# A nanobody against a deazaflavin-dependent oxidoreductase

The site on this target, a nitroreductase family deazaflavin-dependent oxidoreductase from the Terrabacteria group, mixes exposed hydrophobic side chains with charges of both signs. A nanobody has to cover the former without stranding the latter away from water. All structures and outcomes here are computational predictions, with no assay behind them.

Target sequence: MAQIPDDLAAANRKLIGEFRAAGRSLPGRPLLLLTTTGARTGTARTTPMMYVRLDDRLLVIASAAGSPRHPDWYHNLVANPDVTVEVDGEEYRATARPADDRDALFARIEERYPFFTDHQAGVDRRIPVVELIRA

Starting nanobody: EVQLQESGGGLVQAGGSLRLSCAASGSISKFSSMGWYRQAPGKQREVVAVITSRGRTKYVDSVKGRFTISRDNAKNTVYLQMNSLKPEDTAVYYCNVLDEWAPFLTEWGKGTLVTVSS

Co-folded model of the target and the binder:
């Protein structure tokens, strides 16, 4: 049985509930919820993740903790860029766009969070940076 | 849950030195980054120095060559050695621990005041 996916799903559900109960903002934690449409199922998938704001752009990083594969939410938003974002006390529709200027953004993200350099060094894939644009 | 306690702040003359310590207690991931941030009056909190779980260090340009971050994993403690202090280094300094596999899982200390007099 796939124990790891069940454990992660339960942890994510608990965190989602806590985030929403706190009014969609946790002080000192750069957390948002991203809801994508499952590429194969068509069902909504909500994933908590870190965000970074650069020049008023809201960015998420498809690092998957340095995993060798892109996370499912990245595949989902490539297939359907219409997403829902819950951040800073708000919930809104957005367009998710993999950034064309990824290398410049990633370099700035690495300055703030040096562990992303370690994550990128550990994988062959180019870790995407995704911009979330309010619809 | 992780709790952070900073110590070592105080009043020091320009050119002086201070060593900040931050002890982390509770369940700390071995894949954690630890760091020091500061916030001067009327300004946003800014990064000062970070040390990753693999030992990579990063400093803001204004402190390079003067400040050194280090960690003692046995004590779950991060240090900031601050030499050649300047009045513009005056700020509340905050310790931060961040899980590198789930970076939104971060904890902040309450801060320790550093005042550098001219």
């Amino acid at each position: 049985m796939a124990q790891i996916p069940d454990d992660l799903a339960a942890a994510n559900r608990k965190l989602i509930g806590e985030f929403r109960a706190a009014g969609r903002s946790l002080p000192g934690r750069p957390l948002l919820l991203l809801t994508t449409t499952g590429a194969r199922t068509g069902t909504a998938r909500t994933t908590p993740m870190m965000y970074v704001r650069l020049d008023d752009r809201l960015l998420v990083i498809a690092s998957a903790a340095g995993s060798p594969r892109h996370p499912d939410w990245y595949h989902n938003l490539v297939a359907n860029p219409d997403v829902t974002v819950e951040v800073d006390g708000e919930e809104y529709r957005a367009t998710a766009r993999p950034a064309d200027d990824r290398d410049a953004l990633f370099a700035r993200i690495e300055e703030r969070y040096p562990f992303f350099t370690d994550h990128q060094a550990g994988v062959d894939r180019r870790i995407p940076v995704v911009e979330l644009i309010r619809a | 849950e992780v709790q952070l306690q900073e110590s070592g702040g105080g009043l020091v003359q320009a050119g002086g030195s201070l060593r900040l310590s931050c002890a982390a207690s509770g369940s700390i991931s071995k894949f954690s980054s630890m760091g020091w941030y500061r916030q001067a009056p009327g300004k946003q909190r800014e990064v000062v120095a970070v040390i990753t779980s693999r030992g990579r260090t990063k400093y803001v340009d204004s402190v390079k060559g003067r400040f050194t971050i280090s960690r003692d994993n046995a004590k779950n403690t991060v240090y900031l050695q601050m030499n050649s202090l300047k009045p513009e280094d005056t700020a509340v300094y905050y310790c931060n621990v961040l899980d590198e596999w789930a970076p939104f899982l971060t904890e902040w200390g309450k801060g320790t005041l550093v005042t550098v007099s001219s």

Numbering is sequential along each chain, rather than by an antibody scheme. Every substitution is made in the binder, on the best design so far, called the working design.

## CDR3 and its neighbouring loops

In trial 1, the binder bearing E to M at position 100 and T to N at position 106 is predicted to fall far short of the starting design. Beforehand, these CDR3 residues hydrogen-bond through backbone atoms, E100 to target H119 and T106 to target R29, and E100 also rests against target F115. The variant has no reliable pose, so the cause cannot be traced.

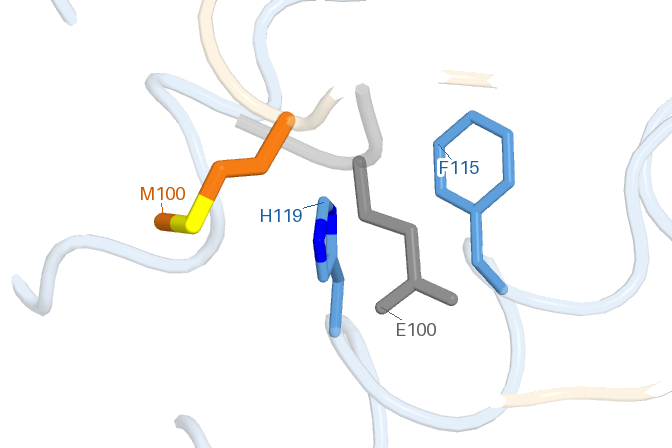
E to M at position 100, overlaid on the earlier pose near F115 and H119, with the old side chain gray, the new one orange and target residues blue. The close-ups each come from a single predicted structure, whose polar contacts are dashed; the text counts only contacts that most of the models share.

Trial 2, W to I at position 101 with L to T at position 105, renders the binder more potent in the prediction and becomes the working design. I101 meets target A65 as the tryptophan did, while T105 gives up the leucine's faint contact with target R29. Shedding underused hydrophobic bulk may help, but the contacts show no clear source of the gain.

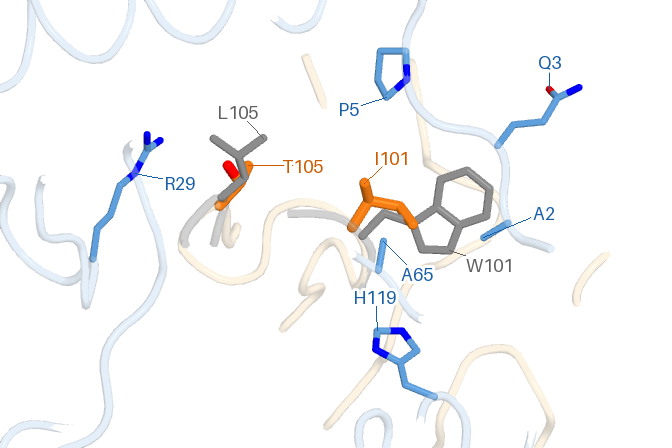
W to I at position 101 and L to T at position 105, with target residues including R29, A65 and H119.

Should trial 3's K to R at position 30 and R to G at position 54 be adopted, the target is expected to be held more weakly. Neither side chain at position 30, in CDR1, touches the target steadily. In CDR2, R54 lies against target D118, and glycine loses that contact. Removing a positive group beside this acid is the likelier cause.

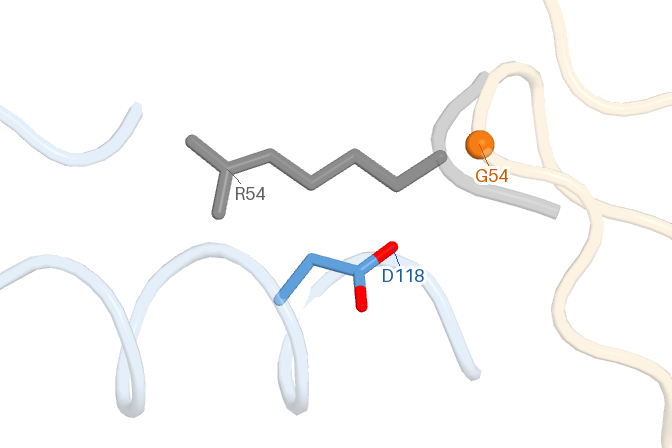
R to G at position 54, beside target D118.

For trial 4, T to E at position 52 with E to R at position 100, predicted binding is sharply down. Binder T52 fits against target P114 and F115 and hydrogen-bonds to D118, so glutamate would plausibly bring like charges together. Arginine meanwhile reverses the charge at position 100, next to target F115. With no dependable pose, both explanations remain conjecture.

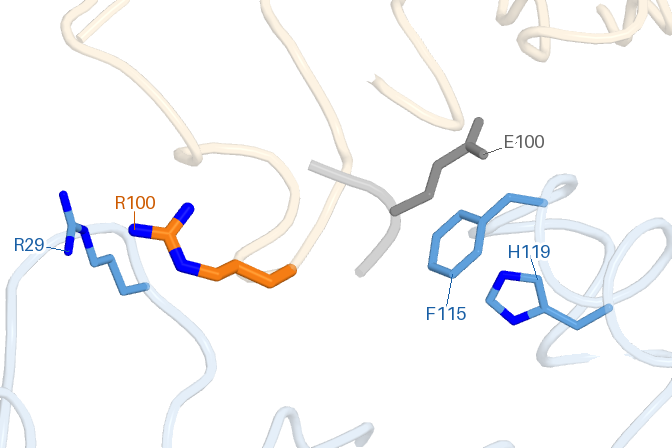
E to R at position 100, overlaid on the earlier pose near target R29, F115 and H119.

## The hydrophobic patch around target M50

When trial 5 introduces P to I at position 103 and F to L at position 104, modelled binding is weakened. Binder P103 bridges target M50 and F115, whereas isoleucine meets P30 and M50. Binder F104 spreads across target L15, P30, L31, M49 and M50, but leucine reaches only R29. The smaller side chain appears unable to fill this patch.

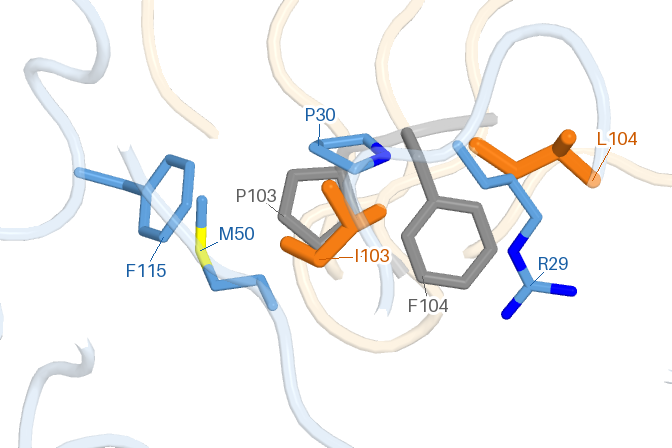
P to I at position 103 and F to L at position 104, with the old binder overlaid on the new pose near target R29, P30, M50 and F115.

Trial 6, R to I at position 56 with F to V at position 104, is a large predicted loss. Isoleucine cannot reproduce the salt bridge from binder R56, which lies along target T117, to D118. Valine offers the hydrophobic patch even less surface than leucine. Either could matter, and no convincing pose emerges.

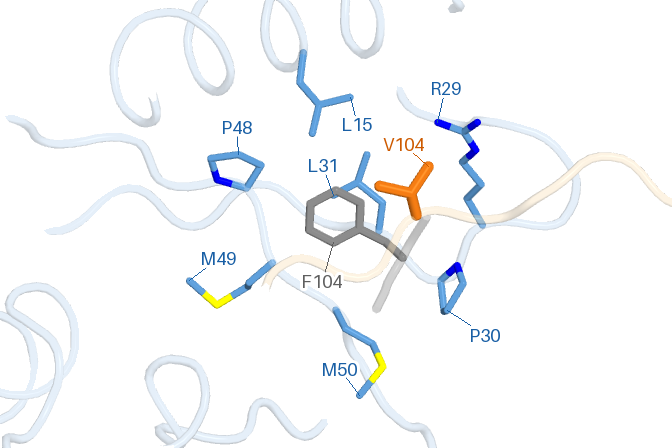
F to V at position 104, overlaid on the earlier pose among target residues including L15, L31, M49 and M50.

## CDR1 and the rim of the patch

In trial 7, the binder bearing F to M at position 31 and S to I at position 33 is predicted to underperform the working design badly. Binder F31 only grazes target Q3, and S33 only grazes target F115. Such light contacts do not explain why the variant lacks a reliable pose; these CDR1 residues may support the shape of the loops.

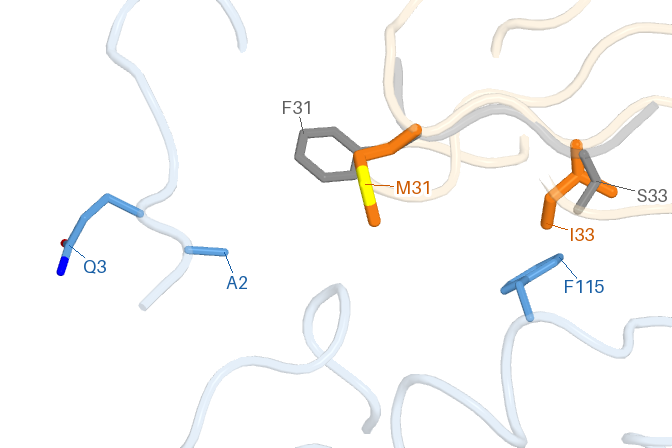
F to M at position 31 and S to I at position 33, near target A2, Q3 and F115.

Trial 8, K to R at position 30 with F to W at position 104, strengthens predicted binding, and both are carried forward. Position 30 still has no steady partner. W104 keeps the phenylalanine's contacts with target L15, P30, L31, M49 and M50 and adds R29, although binder I101 leaves target A65. The broader ring is the probable contributor, since it can cover hydrophobic surface and lie against arginine, but it is not tested alone.

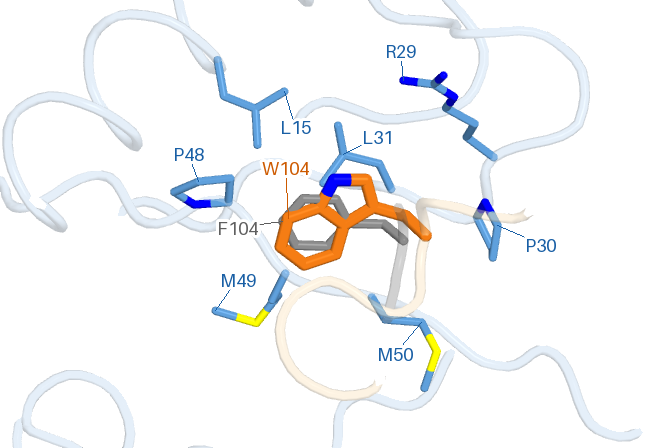
F to W at position 104, among target residues including L15, R29, P30, L31, M49 and M50.

With trial 9's A to K at position 102 and T to Q at position 106, the target is expected to be held more tightly, and both enter the working design. Neither residue at position 102 contacts the target steadily, and Q106 brushes target G28 just as threonine does by this stage. The contacts leave this improvement unexplained.

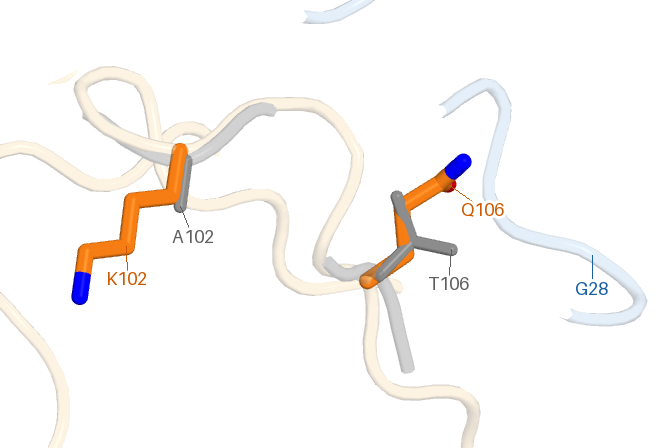
A to K at position 102 and T to Q at position 106, with target G28.

## CDR3 against target Y113 and F115

For trial 10, L to V at position 98 with E to N at position 100, computed binding is far down. Binder L98 spans target Y113 and F115, while the shorter valine keeps only F115. N100 loses the glutamate's contact with F115 and just skims target H119. Both substitutions shorten side chains, which may leave the aromatic pair poorly covered.

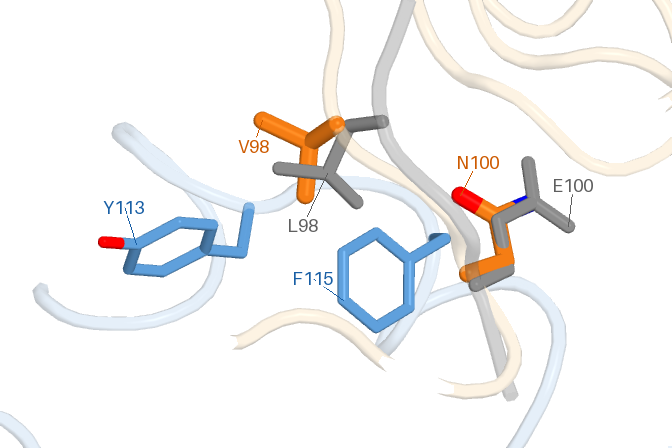
L to V at position 98 and E to N at position 100, beside target Y113 and F115.

When trial 11 introduces L to Q at position 98 and P to I at position 103, predicted binding is greatly weakened. The polar Q98 retains target F115 but loses Y113. I103 keeps target M50 and F115 and adds F116. Elsewhere, binder K58 loses its salt bridge to target E111, and W104 loses target P30, suggesting that the disturbance spreads across the interface.

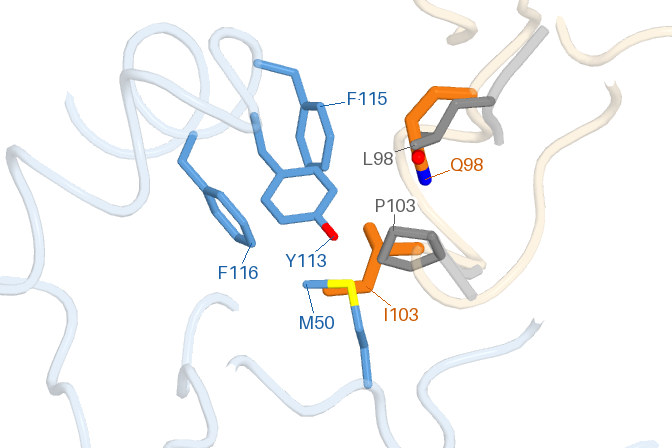
L to Q at position 98 and P to I at position 103, with target M50, Y113, F115 and F116.

Trial 12, E to I at position 100 with W to F at position 104, amounts to a heavy loss in the model. I100 still touches target F115, but the pose shifts. F104 keeps target P30 and M50, reaches Y113 and forms a backbone hydrogen bond to R29, while leaving L15, L31 and M49. Binder L98 loses target Y113, and P103 trades M50 and F115 for L15 and a backbone hydrogen bond to R29. These additions, and a hydrogen bond from binder K58 to the target E111 backbone, apparently do not compensate.

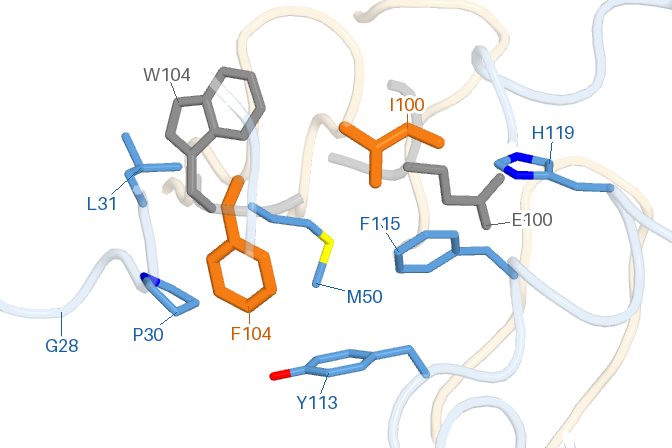
E to I at position 100 and W to F at position 104, with target residues including P30, M50, Y113 and F115.

In trial 13, the binder bearing E to M at position 100 and W to F at position 104 is predicted to trail the working design by a wide margin. No trustworthy pose remains to show what becomes of their contacts with target F115 and the M50 patch. Phenylalanine served in earlier working designs, which points suspicion toward position 100.

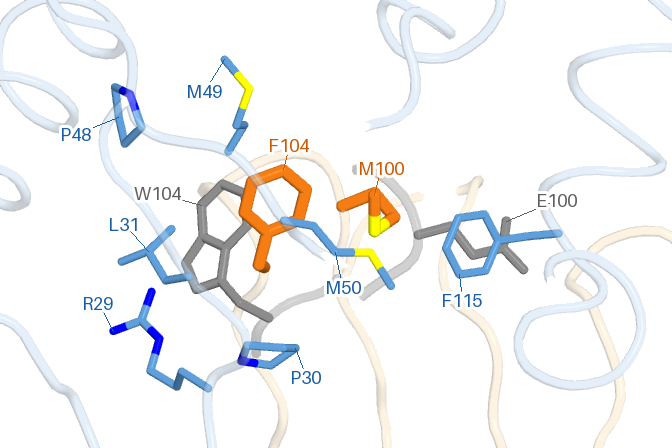
E to M at position 100 and W to F at position 104, with target residues including R29, L31, M50 and F115.

## CDR2 and CDR3 along the acidic helix

Trial 14, K to E at position 58 with E to M at position 100, renders the binder much less potent in the prediction, with no settled pose. Binder K58 lies against target P114 and forms a salt bridge with E111, so glutamate would be expected to turn attraction into repulsion. The recurring methionine at position 100, beside target F115, prevents assigning the loss to that reversal.

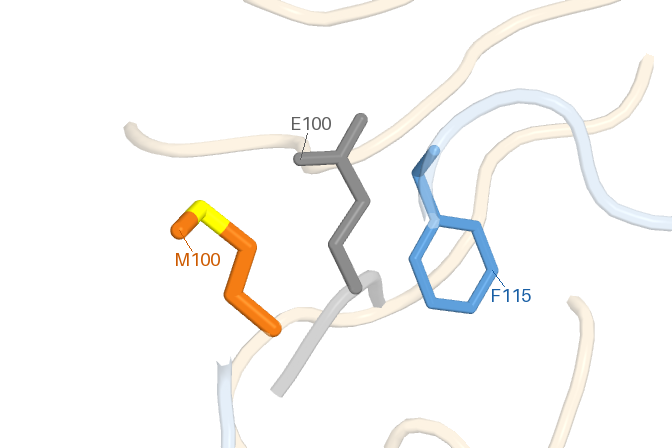
E to M at position 100, overlaid on the earlier pose beside target F115.

Should trial 15's R to Y at position 54 and P to I at position 103 be adopted, the target is expected to be held far more weakly. Y54 still meets target D118, but without a positive charge. I103 again adds target F116 to M50 and F115, while neighbouring W104 loses target R29 and P30. Proline's constrained backbone may help position the tryptophan.

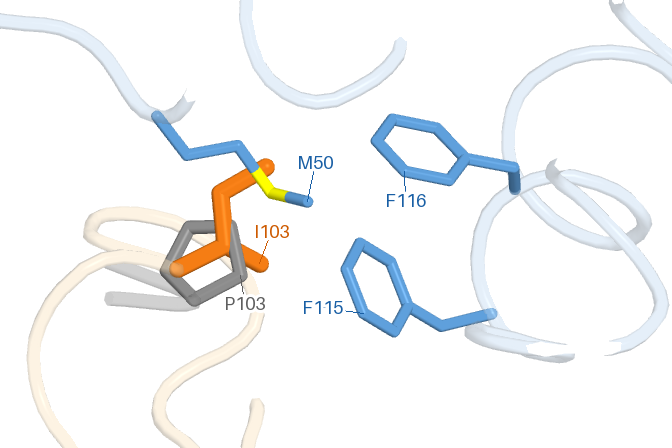
P to I at position 103, with target M50, F115 and F116.

## What the target wants from a binder

The best design is the one from trial 9, with a confidently modelled interface and predicted binding far better than at the start. It carries R30, I101, K102, W104, T105 and Q106.

Final nanobody: EVQLQESGGGLVQAGGSLRLSCAASGSISRFSSMGWYRQAPGKQREVVAVITSRGRTKYVDSVKGRFTISRDNAKNTVYLQMNSLKPEDTAVYYCNVLDEIKPWTQEWGKGTLVTVSS

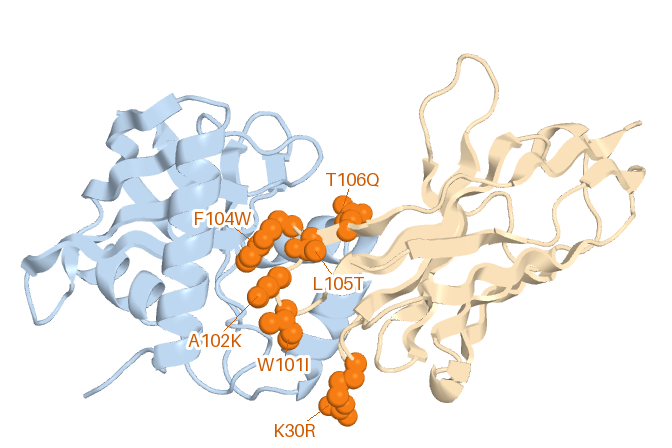
The final complex, with the target pale blue, the binder pale orange and side chains that differ from the start as orange spheres.

Because substitutions come in pairs, preferences at single positions are inferences. The predictions favor a large aromatic at binder position 104, preferably tryptophan, over the target's L15, R29, P30, L31, M49 and M50. They favor proline at 103 between target M50 and F115, and leucine at 98 across Y113 and F115. Glutamate at 100 is worth keeping, as every variant replacing it fares far worse, although its contacts do not reveal why.

In CDR2, they favor compact V50 and T52 against target P114, with T52 hydrogen-bonding to D118. Positive side chains suit the target's acids: R54 and R56 at D118, and K58 at E111.

The predictions argue against acids at binder positions 52 and 58, removing CDR2's positive charges, small aliphatics at 104, shorter or polar residues at 98, and changing F31 and S33 together. The lightly engaged positions 101, 102, 105 and 106 appear to offer the most room for variation.